# Side-chain swaps in a nanobody against a Bacteroides diguanylate cyclase

Target, diguanylate cyclase from Bacteroides (possibly a single domain): MYRDLFMTEDEELKARIEAAKKDLSFFSLYWDDIQNTDWISNEELEEGINDCLDDLNDAQDKLNENGSPP

Starting nanobody, numbered sequentially along the chain: QVQLQESGGGLVQAGDSLRLSCTTSGSLSSFFLVGWFRQAPGEEREFGASINDGGGTLYADSVKGRFTISRDNAKNTVYLQMNSLKAEDTAVYYCAALSRRRRGFGLLYDYWGQGTQVTVSS

Co-folded model of the target and the binder:
């Protein structure tokens, strides 16, 4: 009845994928600056990238289980 | 529940300075990252500046040399000093924060304020 008023699981999963992609784009764009500042360490950067990749893979796997296209 | 409140926005002339404040409802020292983002009408939200819990900073190229982010843990406040403002700086400015987590930094910022409008007339 109010289906359009609530985000579906698939819509939420797609939003998570887009958020992870934006975070990865940020790391790519600021890669050199991050290497040359004390904002985050290389270990923290690697952890952040791996978390984004895990989110992408987990969300994509759930979309595939639901039969939704990528 | 964590709340972030921005203040200090307003209408200024090109070339003016303005200082934004972001006050946290909890201890600022519990956040690993606090940053400022901005969004002009019809545009995507963009990164401006960020500061870590040790005082290390990162700036977008568009604001380097003009904006300075700083933190005062005693006041639970992060500041954005904006100098040499341009019309292109007109936007809603959002404060955002990331607490430390066991999993790390997969999403950069978990908490967002409501935003404060900065309008720079030429």

All structures and binding outcomes here were predicted by computation, and none came from an assay.

## Phe32→Asn

Swapping Phe32→Asn in the binder's CDR1 left predicted affinity about the same. The ring had rested against target Ile40 and Glu44, whereas Asn found no lasting partner, so that packing seemed dispensable. The starting design remained the current lead.

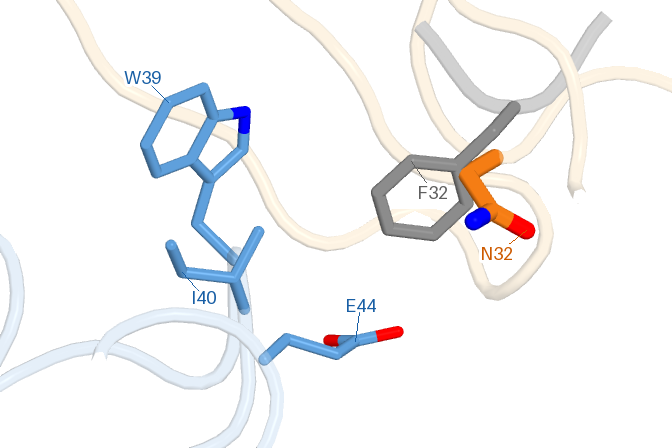
Phe32→Asn, with the old side chain in gray, the new in orange, and target Trp39, Ile40 and Glu44 in blue. Each close-up shows one of several predicted models, with close polar atoms joined by dashes; the text counts only contacts that most of the models share.

## Leu58→Lys

Leu58→Lys in CDR2 was predicted to be severely damaging. Leucine had nestled among target Phe26, Tyr30, Asp33, Ile34 and Trp39, and the mutant could not be placed reliably. Burying a charge in this largely hydrophobic patch was probably too costly.

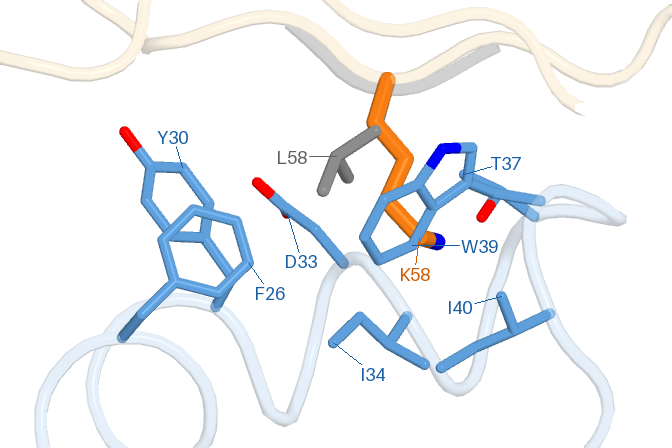
Leu58→Lys, overlaid on the earlier pose beside target Phe26, Tyr30 and Trp39.

## Ser50→Trp/Gly56→Asn/Gly104→Arg

Predicted affinity was far lower with Ser50→Trp/Gly56→Asn/Gly104→Arg, spanning CDR2 and CDR3. Ser50 had packed against and hydrogen-bonded to target Trp39, while both glycines only grazed the target. No dependable binding arrangement emerged. A bulky tryptophan may have crowded Trp39, but no swap was tested separately.

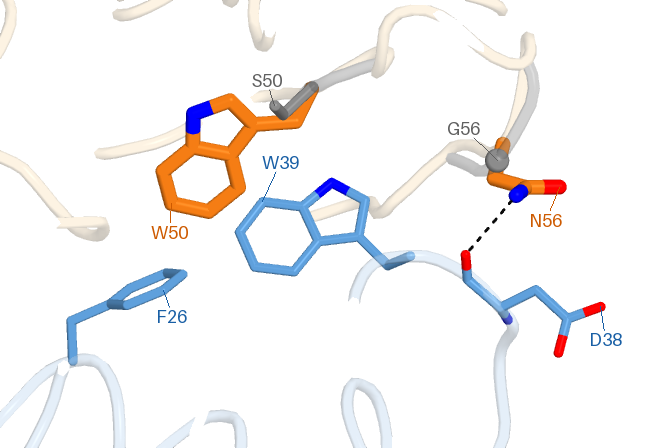
Ser50→Trp/Gly56→Asn near target Phe26, Asp38 and Trp39.

## Arg103→Tyr/Phe105→Tyr/Gly106→Lys

The CDR3 mutant Arg103→Tyr/Phe105→Tyr/Gly106→Lys was predicted to be tolerated, without displacing the current lead. Position 103 gave up salt bridges to target Asp51 and Asp55, while Tyr105 extended its packing from target Glu44 to Glu47 and Gly48. Lys106 made little contact. Gains may have offset losses, or those salt bridges mattered little.

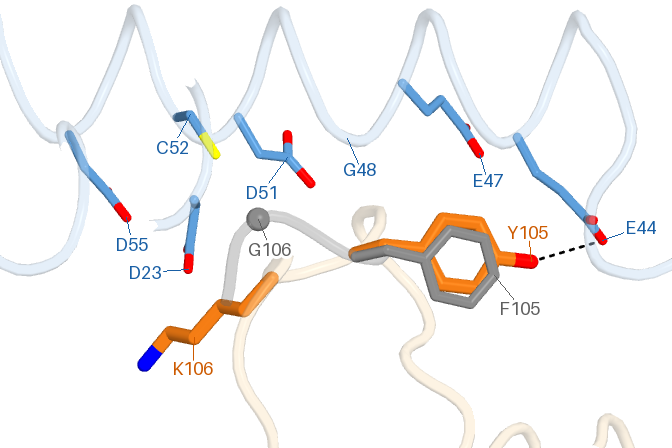
Phe105→Tyr/Gly106→Lys near target Asp23, Glu44, Glu47 and Gly48.

## Leu108→Arg

Leu108→Arg in CDR3 gave higher predicted affinity, and this mutant became the current lead. Leucine had lain against target Asp23, Phe26 and Phe27. Arginine packed against target Ala19 and Asp23 and formed salt bridges with Asp23 and Asp55, suggesting that a long, positive side chain suited this acidic pair. Binder Glu44 also gained a salt bridge to target Lys22, while binder Phe105 and Leu107 reached target Phe27 and Lys22, respectively.

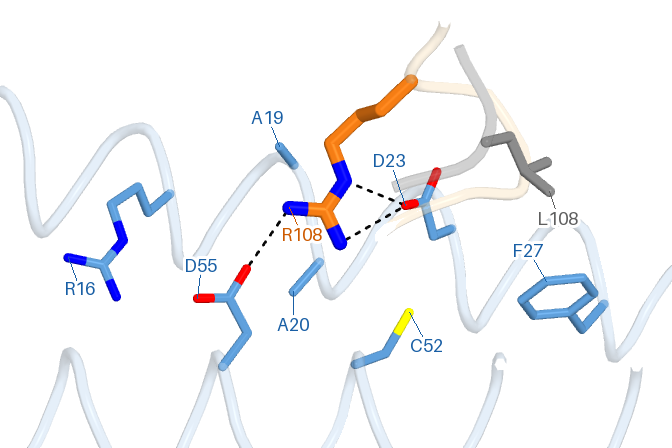
Leu108→Arg among target Ala19, Asp23, Phe27 and Asp55.

## Leu58→Arg

With Leu58→Arg, predicted affinity fell sharply. Leucine's fit among the target's aromatic rings gave way to an uncertain placement. As with lysine, nearby target Asp33 apparently could not compensate for a charge in such nonpolar surroundings.

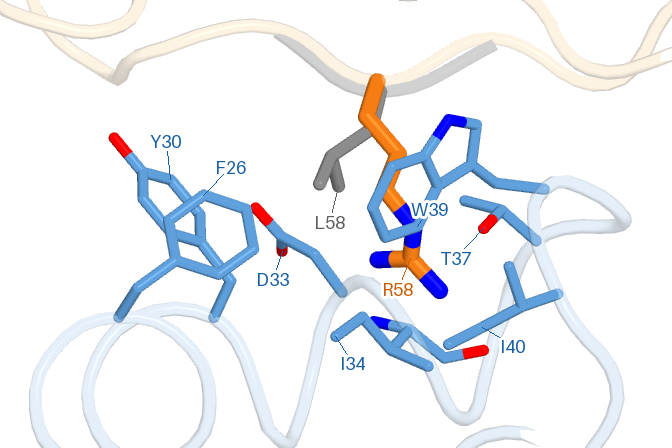
Leu58→Arg, overlaid on the earlier pose beside target Tyr30, Asp33 and Trp39.

## Arg103→Lys

Arg103→Lys made no appreciable difference to predicted affinity and was not kept. In the current lead, Arg103 simply leaned against target Asp51, without its original salt bridges. Lysine, similarly long and positive, did the same.

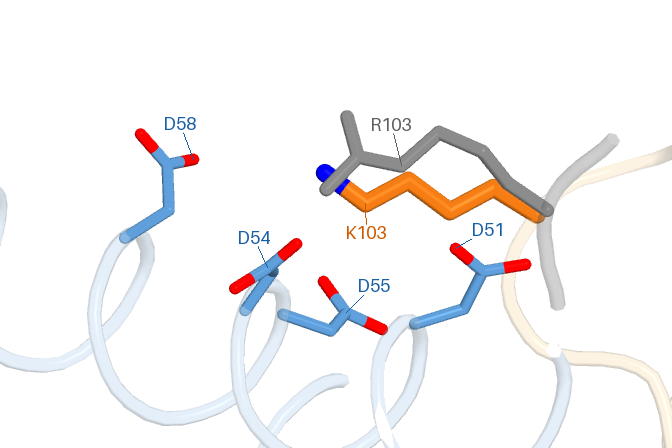
Arg103→Lys near target Asp51 and Asp55.

## Phe32→Ile/Leu58→Pro/Arg103→Glu

Changing all three CDRs through Phe32→Ile/Leu58→Pro/Arg103→Glu was predicted to be highly damaging. The complex was too uncertain to assign new contacts. Proline may have distorted the backbone and removed leucine's hydrophobic packing, and glutamate may have repelled target Asp51, but their effects could not be separated.

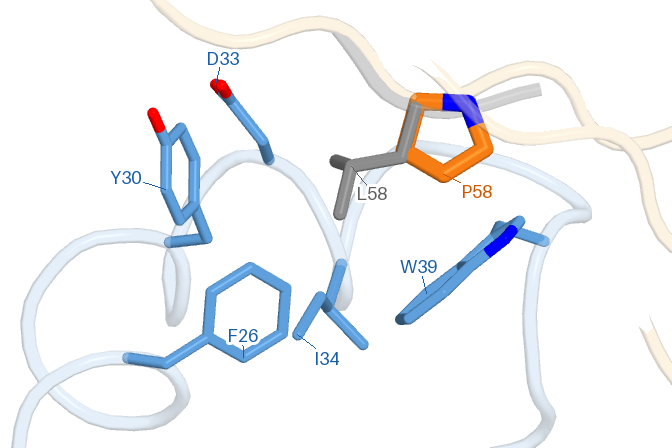
Leu58→Pro, overlaid on the earlier pose beside target Phe26, Ile34 and Trp39.

## Thr57→Trp/Tyr59→Phe/Leu107→Ile

The mutant Thr57→Trp/Tyr59→Phe/Leu107→Ile had lower predicted affinity. The two CDR2 positions stayed marginal to the interface. In CDR3, Ile107 kept target Phe26 and reached Phe27 and Trp39, but lost leucine's packing against Lys22 and its backbone hydrogen bond to Asp23. That shift was a plausible, though unisolated, cause.

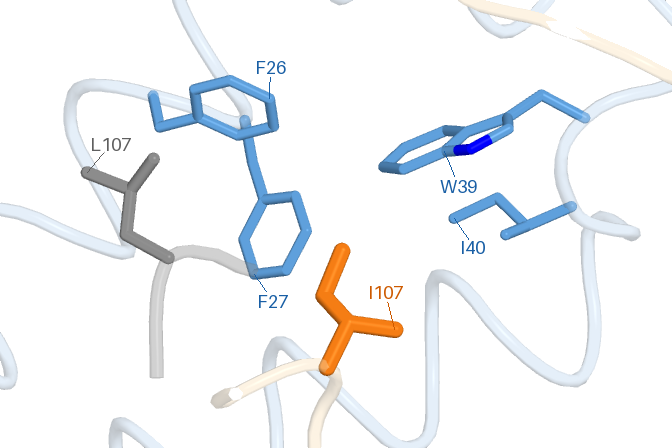
Leu107→Ile near target Phe26, Phe27 and Trp39, with the old binder superimposed on the new pose.

## Asn52→Ser/Thr57→Ser/Gly104→Leu

Asn52→Ser/Thr57→Ser/Gly104→Leu was predicted to be advantageous, and all three swaps joined Arg108 in the current lead. In CDR2, Ser52 preserved the packing and hydrogen bond with target Trp39 but dropped the bond to the Asp38 backbone, while Ser57 stayed peripheral.

In CDR3, Leu104 settled against target Gly48, whose lack of a side chain probably left room on the helix. Binder Phe105 moved from target Phe27 and Ile40 to Asp51 and Cys52, and binder Asp61 gained a backbone hydrogen bond to target Tyr30. This mutant alone could not show which swap helped.

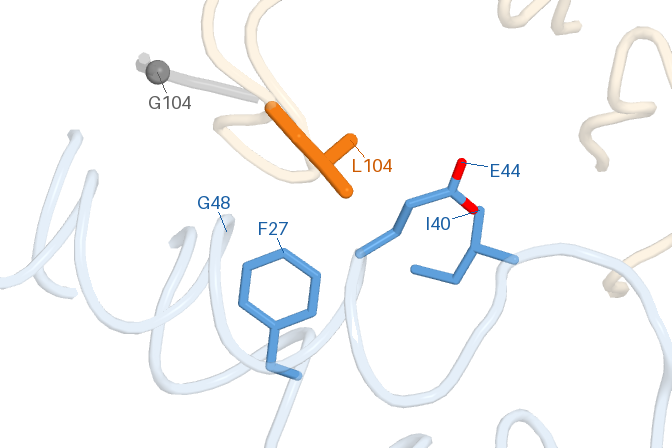
Gly104→Leu near target Glu44 and Gly48, with the old binder superimposed on the new pose.

## Tyr109→Val

Tyr109→Val in CDR3 lowered predicted affinity. Tyrosine had only brushed target Trp39, and valine made no stable contact. However, binder Arg103 and Phe105 lost their packing against target Asp51, and binder Asp61 lost its hydrogen bond. The ring may have supported the loop's shape.

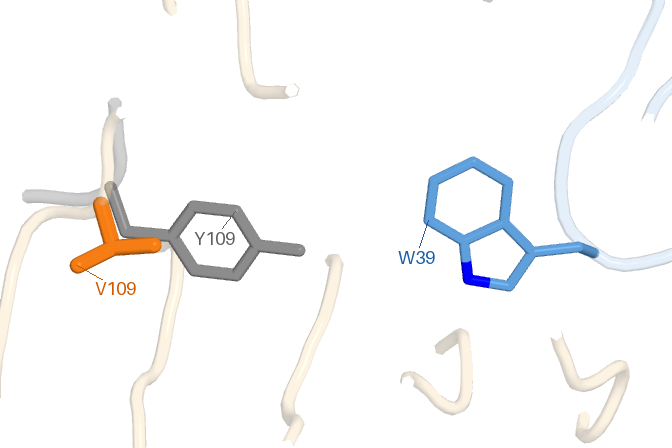
Tyr109→Val beside target Trp39.

## Leu104→Gly

The reversion Leu104→Gly was predicted to be damaging. Packing against target Gly48 vanished, binder Phe105 returned to target Phe27 and Ile40, and binder Asp61 released target Tyr30. This single swap isolated a contribution from Leu104, probably through both direct packing and a less flexible loop.

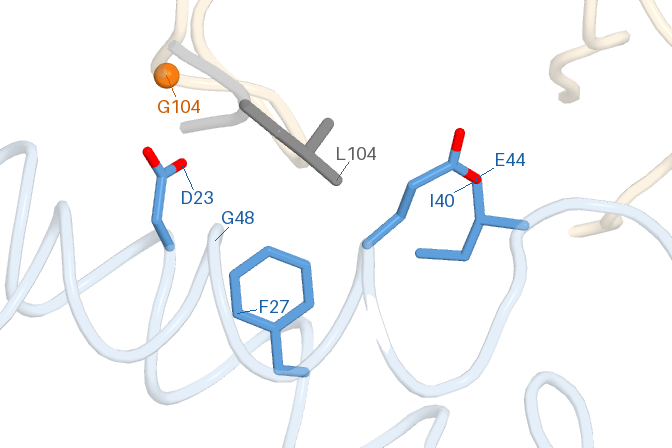
Leu104→Gly near target Asp23, Phe27 and Gly48.

## Ser52→Val/Ser57→Thr/Gly106→Ala

Predicted affinity dropped steeply with Ser52→Val/Ser57→Thr/Gly106→Ala. Val52 still touched target Trp39 but had no hydroxyl to bond with its backbone, and binder Asp61 also lost its hydrogen bond. Thr57 remained peripheral, while Ala106 pressed against target Asp23, Phe26 and Phe27, which glycine had merely skimmed. Lost bonds or a crowded CDR3 could have been responsible.

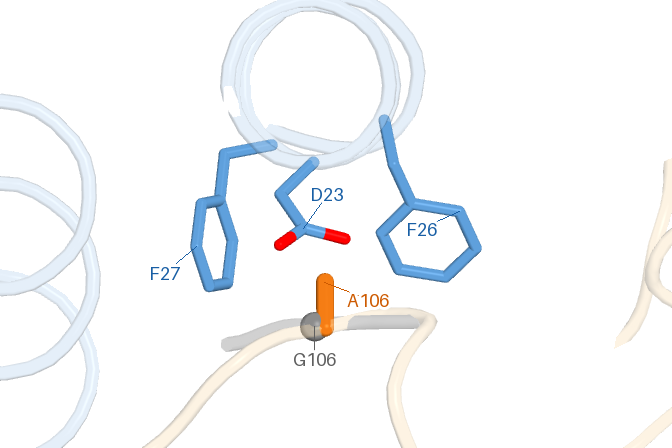
Gly106→Ala beside target Asp23, Phe26 and Phe27.

## Phe32→Ala/Gly56→Ser/Phe105→Asp

Phe32→Ala/Gly56→Ser/Phe105→Asp yielded much lower predicted affinity. Ser56 gained hydrogen bonds to target Asp38 and Trp39, but binder Ser50 and Ser52 lost theirs to Trp39. Ala32 lost contact, and Asp105 abandoned the ring's packing against target Asp51, Cys52 and Asp55. Charge repulsion and a disturbed grip on Trp39 were both plausible causes.

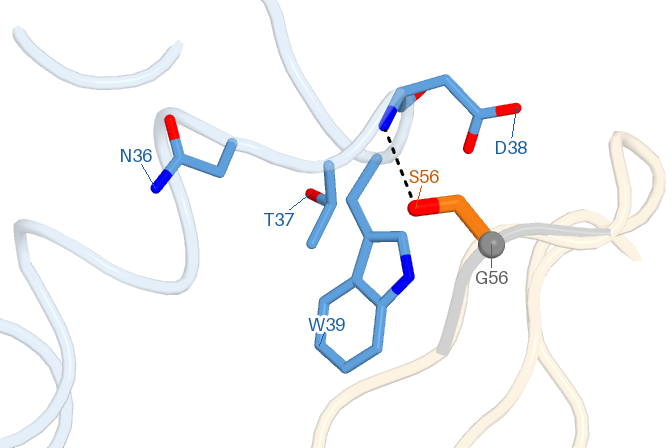
Gly56→Ser near target Thr37, Asp38 and Trp39, with the old binder superimposed on the new pose.

## Ile51→Tyr

Ile51→Tyr in CDR2 was predicted to be neutral and was not carried forward. Both residues made only glancing contact with target Trp39. An added backbone hydrogen bond from binder Ser50 to Trp39 brought no evident benefit.

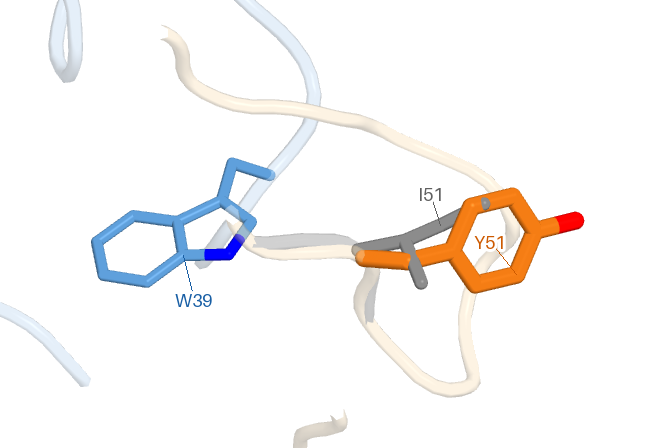
Ile51→Tyr beside target Trp39.

## Leu58→Ser/Phe105→Tyr/Arg108→Gln

For Leu58→Ser/Phe105→Tyr/Arg108→Gln, predicted affinity was far lower. No trustworthy complex emerged. Serine lacked leucine's hydrophobic bulk, and glutamine lacked the charge to pair with target Asp23 and Asp55. These seemed likelier causes than Tyr105, which had been tolerated in another combination.

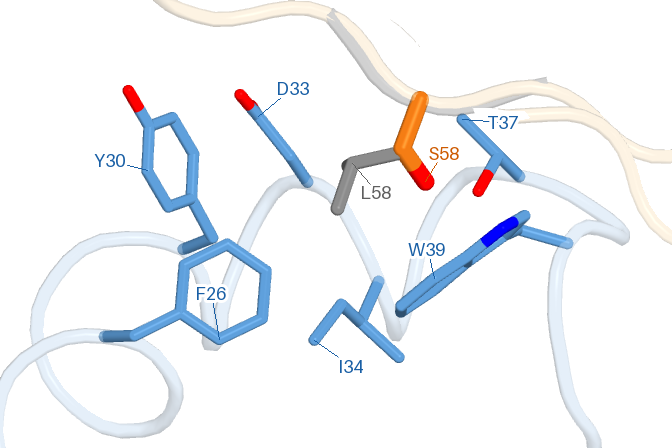
Leu58→Ser, overlaid on the earlier pose beside target Phe26, Tyr30 and Trp39.

## Leu58→Phe

Leu58→Phe left predicted affinity essentially unchanged, so the current lead stood. Phenylalanine retained leucine's partners and added target Thr37, although binder Phe47 lost contact with target Tyr30. The patch apparently accepted another large hydrophobic residue without rewarding the extra size.

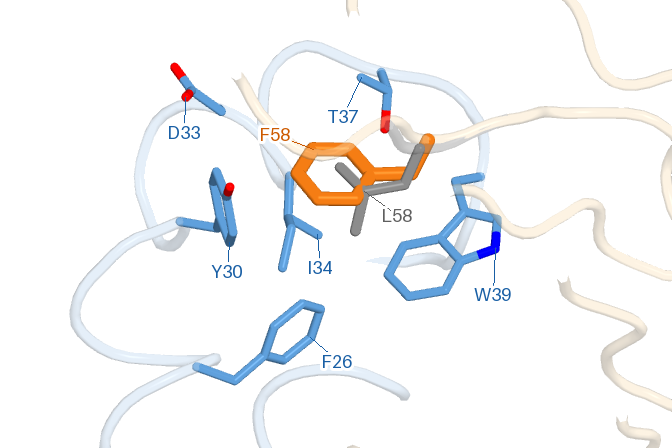
Leu58→Phe among target Phe26, Tyr30, Thr37 and Trp39.

## The final design and what the predictions favored

The best design carried Asn52→Ser/Thr57→Ser/Gly104→Leu/Leu108→Arg, with a confidently modelled interface and far higher predicted affinity than the start.

Final sequence: QVQLQESGGGLVQAGDSLRLSCTTSGSLSSFFLVGWFRQAPGEEREFGASISDGGGSLYADSVKGRFTISRDNAKNTVYLQMNSLKAEDTAVYYCAALSRRRRLFGLRYDYWGQGTQVTVSS

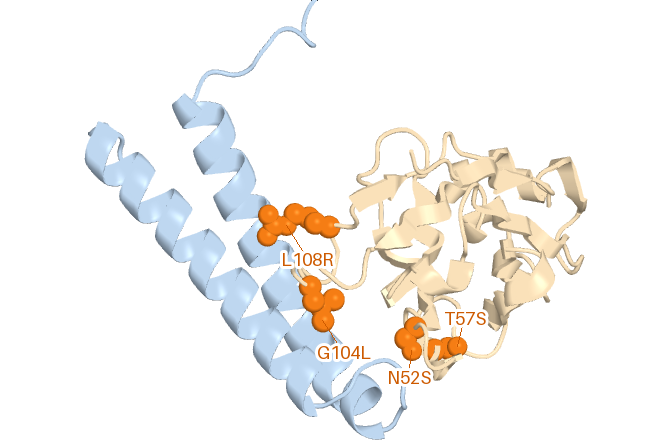
The final complex, with the target in pale blue, the binder in pale orange and the changed side chains as orange spheres.

The predictions favored a large hydrophobic residue, Leu or Phe, at binder position 58, facing target Phe26, Tyr30, Ile34 and Trp39. Small hydrogen-bonding side chains at binder positions 50 and 52 held Trp39 as well. In CDR3, the clearest preferences were Arg108, pairing with target Asp23 and Asp55, and Leu104, covering target Gly48, with Tyr109 probably lending indirect support. Binder positions 32, 51 and 103 each tolerated the single swap tried.

The predictions argued against a positive charge at binder position 58, glycine at 104 and valine at 109. Less certainly, because they appeared only in combinations, they disfavored Pro or Ser at 58, Trp at 50, Val at 52, Ala at 106, Ile at 107, Gln at 108, and acidic residues facing target Asp51 and Asp55.